Designing an antibody against the monooxygenase HmoA

This site on HmoA, a heme-degrading monooxygenase from Actinomycetes, poses a problem of mixed chemistry. Acidic, basic and nonpolar side chains share one surface, so an antibody must cover oily patches without leaving buried charges unpaired. All structures and binding changes here are computed from a model of the interface, not measured.

Target sequence: MIEIGDLDRSAPYLARLQGSDDGQSVTLINTFVVLEGEIDKALDTWRRDSTVMRTKPGFISTQLHRSIGDSRVLTNVAVRESLTALRNAFSSEEFQSLLPLYPDGSIAYPVVVRKVAVPGVCVA

Starting antibody Fv: VH: QVQLVQSGAEVKKPGASVKVSCKASGYNIATSLMHWVRQAPGQGLEWMGYILAGENHIKYNEKFRGKATMTSDTSASTAYMELSSLRSDDTAVYYCARQALVYLGFDYWGQGTTVTVSS VL: DIVMTQSPSTLSASVGDRVTITCKASQDISRSLAWYQQKPGKAPKLLISDYKILESGVPSRFSGSGSGTEFTLTISSLQPDDFATYFCQQKLIGYYTFGQGTKLEIK

Backbone model:
């Protein structure tokens, strides 16, 4: 089963999902680490859960990345129309029933983010 | 309304086996974890394992591996737990319990099945 | 294995008292903790998930706090219905461990 870790314990992912929704799109950056030898099982489980997530309201995009060098680290970047849509998709029975299928020892570090404008570097 | 109804009390001799049933209603057992928890007389709660019936995915507490066997029949909305090679220290109340979401606790419990092992 | 240790093992209190039950994990479990109430001859009842989320129908006098290795269940004003045994449970990495229990008795 995959577990949820928090990079910022002052702003836990599960609590953020229950936060106020301002109606703007949200980006989920979800980095997860699996144990050695478990990457193929993790990829297959991600395929199944992302197939479900694509069917839920507000889906915009998803892109899985793997850290280079045959790493045990995967990062998904997904965009959804609102925080409420993300919360509802995450809490659905169809999605939740797949989380036990991730290899034991897998830990996800999801962060819900938005673009930040930095003058001279990037736009929002 | 979610409800879990377990089979009745059992009295067994050492060396026998027992199969406890847990019939679910008010939800689809294929999509939630079903746990088994034991409580010996006057003792605390001990997690035995879970089954995810829709995926036939089973995880045992290592203490009970080889002692307990968890199965399900999704068409009957029923989970099963079988104990083999019973000993007197297997005397306990055995509960089934649902976990709807992986980050939540066990929100619905069966009434418990008392299994007594005596010579 | 993660060991969950509750304190105290037995607590005597009066109606109206504020009581606190502590659960300590043998390693960091982040926020993966639940609290249950059990009365004699009955199945356990879920009170709190995710260390602080009250289950529907649970009175607001119950609250959970803590993180990492140490968690507390607080009853702000004890009622007659609250005399029971209380269990914490960790659920990190799809493996589940209960504390040994805290019996809350009438003083």
């Amino acid at each position: 089963m995959i577990e949820i870790g928090d990079l910022d314990r002052s702003a836990p992912y599960l609590a953020r999902l229950q936060g106020s929704d301002d109606g703007q799109s949200v980006t989920l950056i979800n980095t997860f680490v699996v144990l050695e030898g478990e990457i193929d099982k993790a990829l297959d489980t991600w395929r199944r859960d992302s197939t479900v997530m694509r069917t839920k309201p507000g889906f915009i995009s998803t892109q899985l990345h793997r850290s280079i060098g045959d790493s045990r680290v995967l990062t998904n970047v997904a965009v959804r129309e609102s925080l409420t849509a993300l919360r509802n998709a995450f809490s659905s029975e169809e999605f939740q029933s797949l989380l036990p299928l991730y290899p034991d020892g897998s830990i996800a570090y999801p962060v819900v983010v938005r673009k930040v404008a930095v003058p001279g570097v990037c736009v929002a | 309304q979610v409800q879990l109804v377990q089979s009745g009390a059992e009295v067994k001799k050492p060396g026998a086996s027992v199969k406890v049933s847990c019939k679910a209603s008010g939800y689809n057992i294929a999509t939630s974890l079903m746990h088994w928890v034991r409580q010996a007389p006057g003792q605390g709660l001990e997690w035995m394992g879970y089954i995810l019936a829709g995926e036939n995915h089973i995880k045992y507490n290592e203490k009970f591996r080889g002692k307990a066997t968890m199965t399900s029949d999704t068409s009957a909305s029923t989970a099963y737990m079988e104990l083999s090679s019973l000993r007197s220290d297997d005397t306990a109340v055995y509960y089934c319990a649902r976990q709807a979401l992986v980050y939540l606790g066990f929100d619905y419990w069966g009434q418990g099945t008392t299994v007594t092992v005596s010579s | 294995d993660i060991v969950m240790t509750q304190s105290p093992s037995t607590l005597s209190a009066s109606v109206g008292d504020r009581v606190t039950i502590t659960c300590k994990a043998s390693q960091d479990i982040s926020r993966s903790l639940a609290w249950y109430q059990q009365k004699p001859g009955k199945a356990p009842k879920l009170l709190i998930s995710d260390y602080k989320i009250l289950e529907s129908g649970v009175p607001s006098r119950f609250s959970g706090s803590g993180s990492g290795t140490e968690f507390t269940l607080t009853i702000s004003s004890l009622q007659p219905d609250d005399f029971a045994t209380y269990f914490c449970q960790q659920k990190l990495i799809g493996y589940y461990t209960f504390g040994q229990g805290t019996k809350l008795e009438i003083k």

The prefixes H: and L: mark the antibody's heavy and light chains, each numbered sequentially, and unprefixed residues belong to the target. Each mutant is compared with the parent sequence, the best design so far.

Q: What happens with H:L33Y+H:K59V+L:S30W+L:K91H, spread over CDR-H1, H2, L1 and L3?

A: The predicted loss is large. In the parent sequence, H:Leu33 rests on Pro100 and H:Lys59 forms a salt bridge with Asp104, while both light-chain residues only graze the target. The mutant cannot be placed reliably, so its contacts are unknown and no single mutation can be blamed.

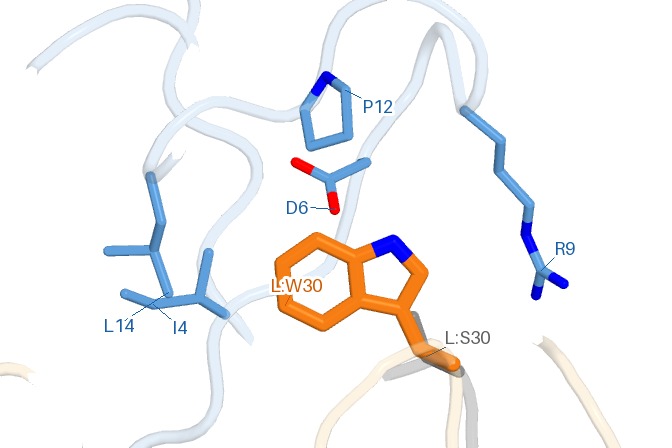
L:S30W is overlaid on the parent pose near Asp6, Arg9 and Pro12, with the old side chain gray, the new one orange and target residues blue. Dashes in these pictures mark polar contacts in a single prediction; some don't hold up in repeat predictions, and the text doesn't count them.

Q: How does H:K59Y fare in CDR-H2?

A: It brings a large predicted loss and an uncertain pose. Tyrosine can form hydrogen bonds but lacks the positive charge that lysine offers Asp104, which suggests that this salt bridge matters.

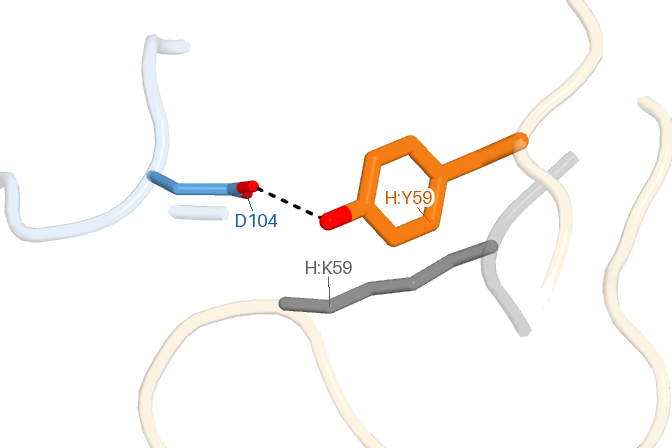
H:K59Y is shown beside Asp104.

Q: What about H:Y103F+L:D28E+L:S32G+L:G94L, in CDR-H3, L1 and L3?

A: A large loss is predicted, with no dependable pose. In the parent sequence, H:Tyr103 lies against Leu14 and Phe90, L:Asp28 pairs with Arg9, L:Ser32 skims Glu3, and L:Gly94 makes a backbone hydrogen bond to Glu3. The first two mutations are conservative and the others alter backbone freedom, but their effects cannot be separated.

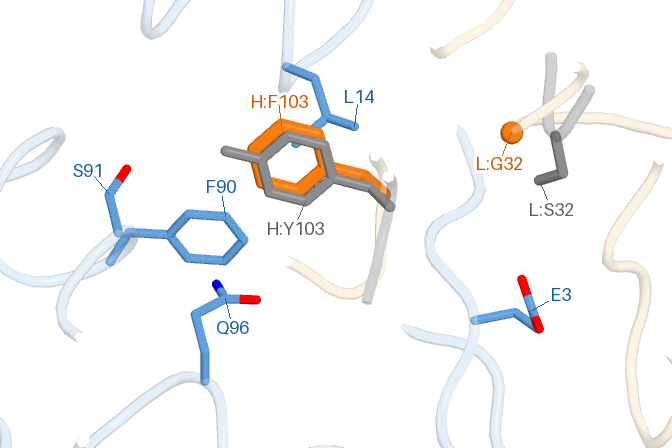
H:Y103F and L:S32G appear with Glu3, Leu14 and Phe90.

Q: What comes of H:Y50L+L:S30Y, removing a ring from CDR-H2 and adding one to CDR-L1?

A: The pair gives a large predicted loss. H:Tyr50 normally meets Met1, and L:Ser30 brushes Asp6 and Arg9. Leucine may cover methionine less well, or the new tyrosine may crowd its neighbours; there is no trustworthy pose to decide between them.

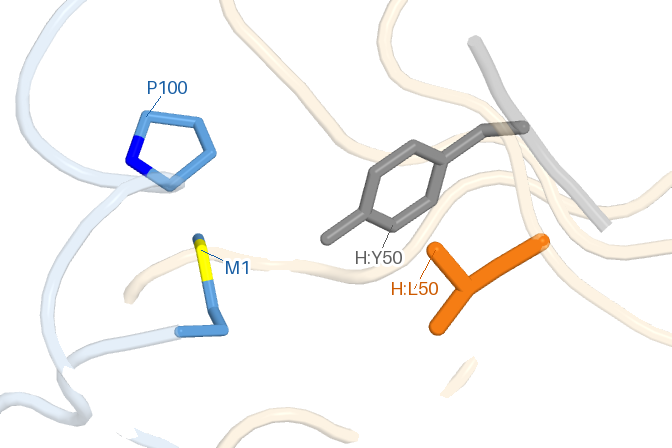
H:Y50L is drawn with Met1 and Pro100.

Q: How do the aromatic residues of H:L52W+L:R31F do in CDR-H2 and L1?

A: They produce a large predicted loss and leave the pose unresolved. In the parent sequence, H:Leu52 sits against Ser97 and Pro100, and L:Arg31 against Pro12. Rigid rings may fit these places less well than flexible chains.

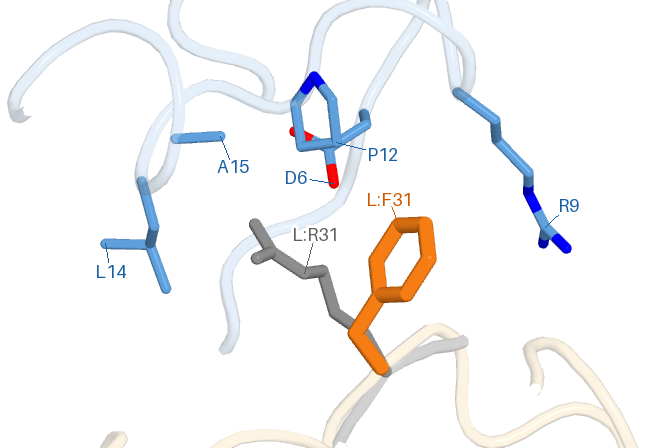
L:R31F is overlaid on the parent pose near Asp6, Arg9 and Pro12.

Q: What if H:E55A shortens a CDR-H2 side chain?

A: The result is a large predicted loss. Glutamate forms a salt bridge with Arg48 and leans on Leu101. Although the mutant's placement is uncertain, alanine has no charge for the first contact and probably too little reach for the second.

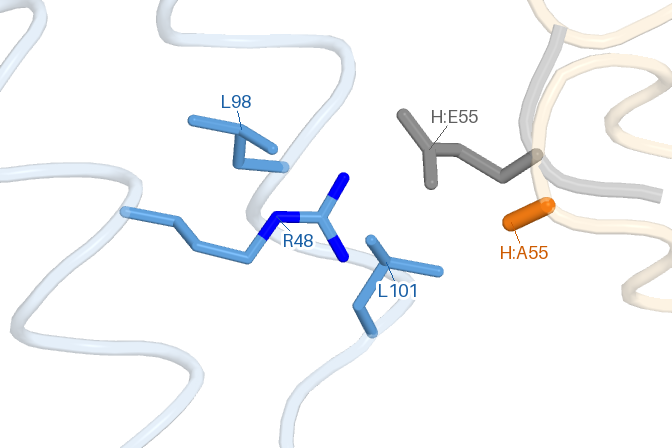
H:E55A is shown with Arg48, Leu98 and Leu101.

Q: And H:E55F+L:S32N, with a ring at that position and an amide in CDR-L1?

A: Again the predicted loss is large, without a reliable pose. Phenylalanine might cover Leu101, but it cannot form a salt bridge with Arg48. A need for the acid would fit both H:Glu55 replacements, though changing L:Ser32 near Glu3 may contribute.

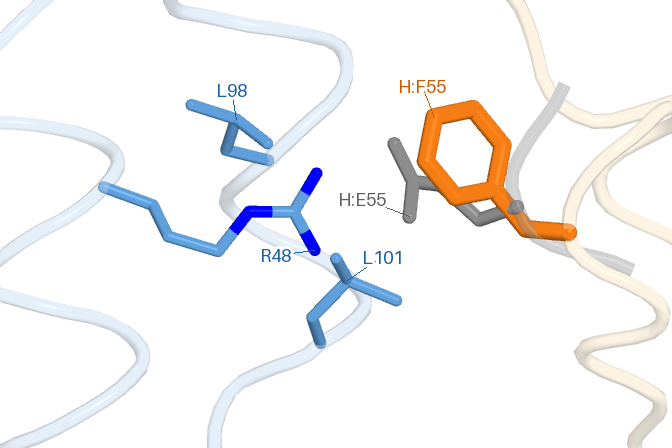
H:E55F is overlaid on the parent pose beside Arg48 and Leu101.

Q: What does L:G94Y do in CDR-L3?

A: It causes a large predicted loss, and no clear pose emerges. Glycine's backbone hydrogen bond to Glu3 may depend on a close approach or a loop shape that a bulky side chain prevents.

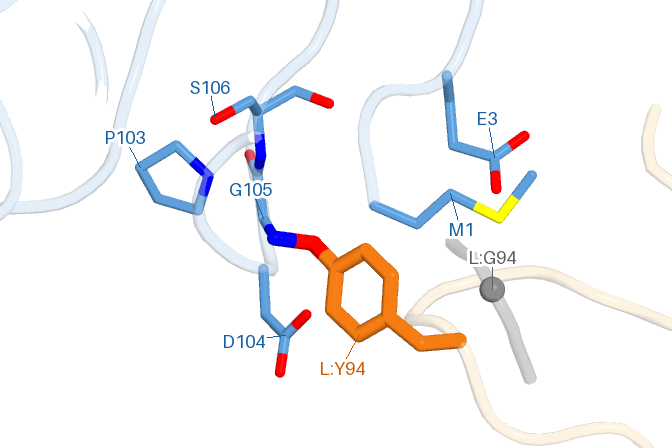
L:G94Y appears among Met1, Glu3 and Asp104.

Q: How does the smaller, polar H:L52T compare in CDR-H2?

A: It shows a large predicted loss, with its contacts undetermined. Threonine probably cannot reproduce leucine's packing on Ser97 and Pro100. The earlier tryptophan mutant is also consistent with a need for moderate nonpolar bulk, though it carries a second mutation.

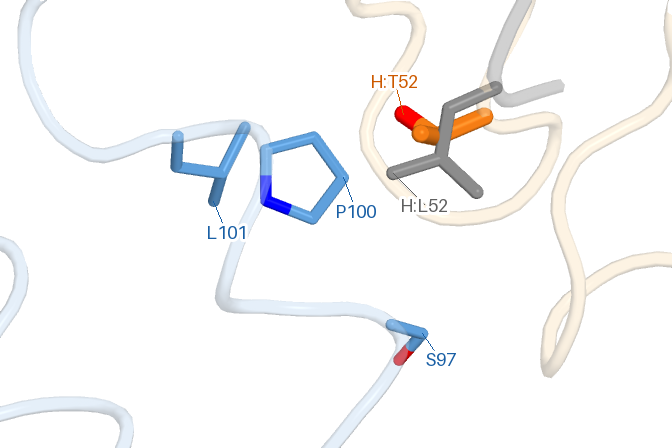
H:L52T is drawn with Ser97, Pro100 and Leu101.

Q: What of the same exchange in CDR-H1, H:L33T?

A: This too is a large predicted loss with an unsettled pose. Like H:Leu52, H:Leu33 touches Pro100, whose nonpolar ring is likely better served by leucine than by a shorter chain bearing a hydroxyl.

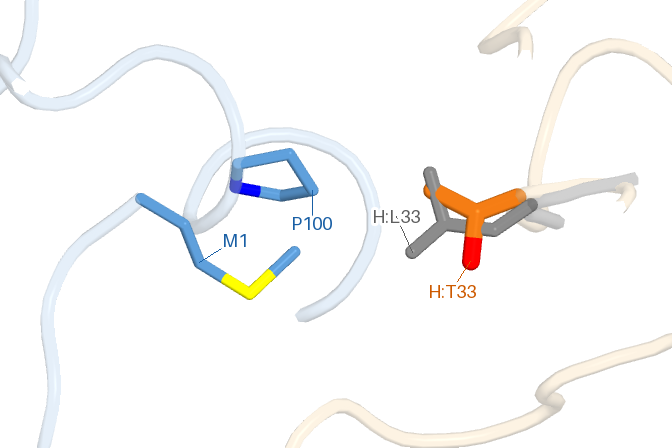
H:L33T is shown with Met1 and Pro100.

Q: What follows from H:H57W+H:Y103L+L:R31K+L:I93H, in CDR-H2, H3, L1 and L3?

A: A large predicted loss follows. H:His57 normally hydrogen-bonds to the Pro100 backbone and lies against Pro100 and Leu101. Also at stake are H:Tyr103 on Leu14 and Phe90, L:Arg31 on Pro12, and L:Ile93 on Glu3. Without a credible pose, the cause stays open.

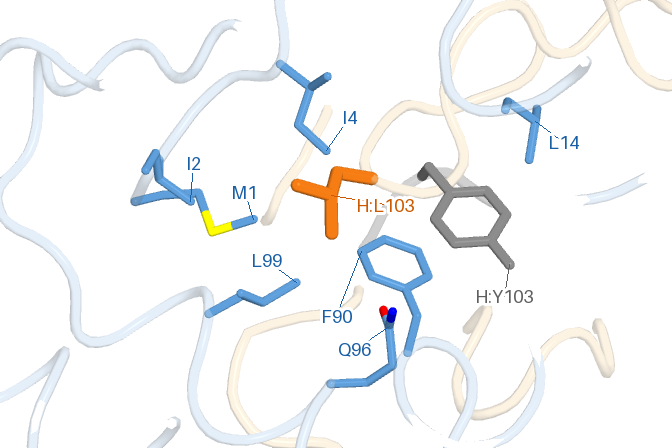
H:Y103L appears with Ile4, Leu14 and Phe90.

Q: How does H:L101F+L:S30N fare, in CDR-H3 and L1?

A: It gives a predicted gain and becomes the parent sequence. H:Phe101 keeps leucine's contact with Gln96 and adds Ser91. Where serine hardly reaches, L:Asn30 packs against Arg9 and hydrogen-bonds to both Arg9 and the Ile4 backbone, as suits an amide that can donate and accept. L:Ile93 also picks up Gly105. Either mutation, or both, may be responsible.

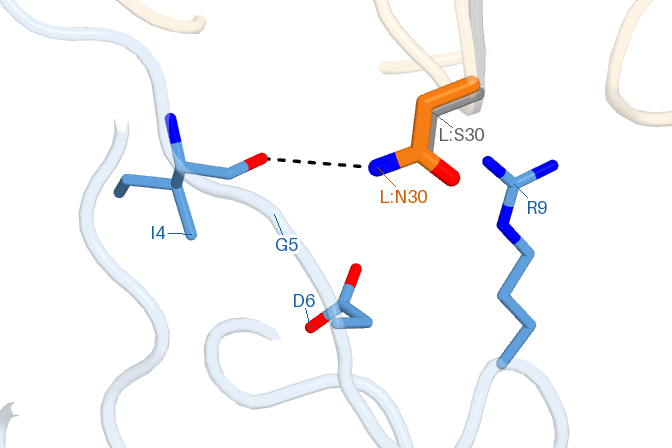
L:S30N is drawn with Ile4, Asp6 and Arg9.

Q: What happens with H:T31L in CDR-H1?

A: A gain is predicted, and the mutation is carried forward. Threonine hydrogen-bonds to Glu93 in the starting design but only grazes Glu93 and Ser97 in the current parent sequence. Leucine settles against both, probably because its longer chain reaches the helix more fully.

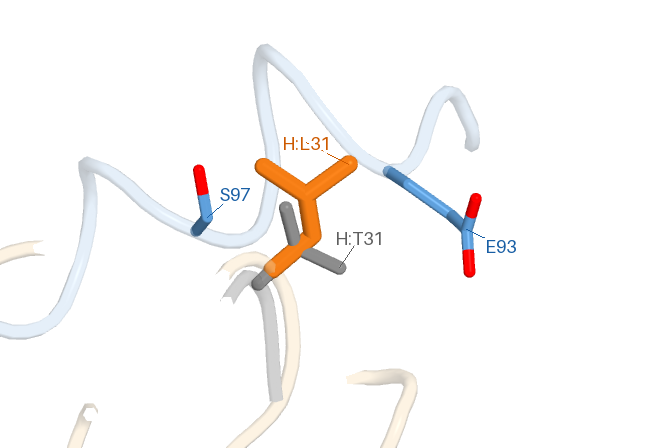
H:T31L is shown beside Glu93 and Ser97.

Q: What about H:Y103I+L:N30D+L:I93H+L:G94F, in CDR-H3, L1 and L3?

A: The predicted loss is large, so the parent sequence stays. H:Ile103 retains Leu14 but loses tyrosine's contacts with Ile4 and Phe90. L:Asp30 gives up asparagine's current hydrogen bonds to Asp6 and Arg9 and puts a negative charge near Asp6. L:His93 adds a hydrogen bond to Glu3, while L:Phe94 trades its backbone bond for packing on Met1, Ile2 and Glu3. The repulsion and lost contacts plausibly outweigh the additions.

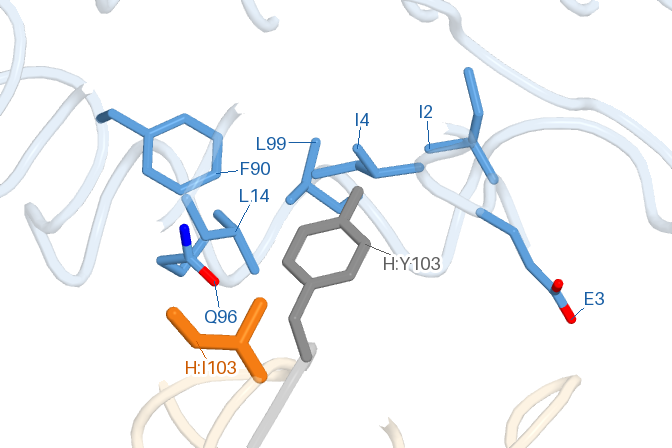
H:Y103I appears among Ile4, Leu14 and Phe90.

Q: What comes of H:S32R+H:F101L+L:K91R+L:I93N, in CDR-H1, H3 and L3?

A: This mutant earns a predicted gain and becomes the parent sequence. H:Arg32 and L:Arg91 turn marginal contacts into salt bridges with Glu93 and Glu3, respectively, and L:Arg31 now pairs with Asp6. The restored H:Leu101 keeps Gln96 and meets Glu93 instead of Ser91. L:Asn93 preserves the backbone bond to Glu3 but sheds isoleucine's packing, while H:Val102 exchanges Met1, Leu99 and Pro100 for Ser91. The new charge pairs are a likely explanation, though none is tested alone.

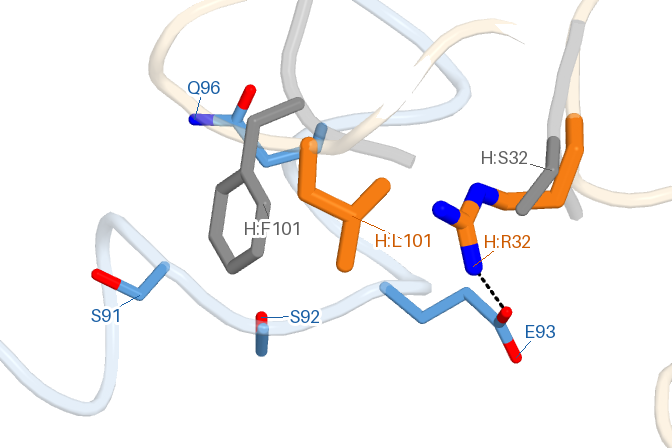
H:F101L and H:S32R are drawn with Ser91, Glu93 and Gln96.

Q: What does L:L92F do in CDR-L3?

A: Predicted binding is essentially unchanged, and the mutation is not kept. Phenylalanine holds leucine's contact with Glu3 and adds Ile107, and L:Asn30 gains a hydrogen bond to the Ile4 backbone. However, L:Asn93 loses its backbone bond to Glu3, so the changes may cancel.

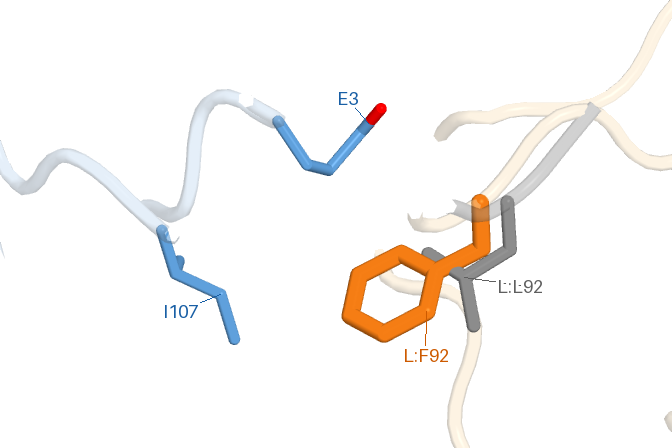
L:L92F is shown with Glu3 and Ile107.

The best design overall carries H:T31L+H:S32R+L:S30N+L:K91R+L:I93N. It shows a large predicted gain over the start and has a confidently modelled interface.

Final sequence: VH: QVQLVQSGAEVKKPGASVKVSCKASGYNIALRLMHWVRQAPGQGLEWMGYILAGENHIKYNEKFRGKATMTSDTSASTAYMELSSLRSDDTAVYYCARQALVYLGFDYWGQGTTVTVSS VL: DIVMTQSPSTLSASVGDRVTITCKASQDINRSLAWYQQKPGKAPKLLISDYKILESGVPSRFSGSGSGTEFTLTISSLQPDDFATYFCQQRLNGYYTFGQGTKLEIK

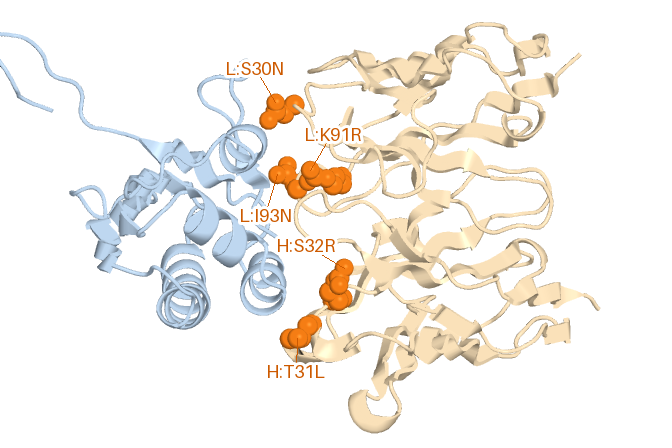
The final complex shows the target in pale blue and the antibody in pale orange, with side chains that differ from the start as orange spheres.

Against this target, the predictions favor close nonpolar packing supported by complementary charges. Single mutations give the clearest evidence: keep leucine at H:33 and H:52 against Pro100, an acid at H:55 for Arg48, a base at H:59 for Asp104, and glycine at L:94 beside Glu3. At H:31, leucine is preferred to threonine against Glu93 and Ser97.

Combined mutations suggest, less firmly, arginine at H:32 and L:91 for Glu93 and Glu3, and a neutral amide at L:30 for Asp6 and Arg9. They also support retaining H:Tyr50 on Met1, H:His57 on Pro100, H:Tyr103 on Leu14, L:Asp28 opposite Arg9 and L:Arg31 opposite Asp6. The predictions disfavor removing charge partners, replacing the leucines on Pro100 with short polar residues, and adding bulk at L:94, and possibly also placing an acid or a large ring at L:30.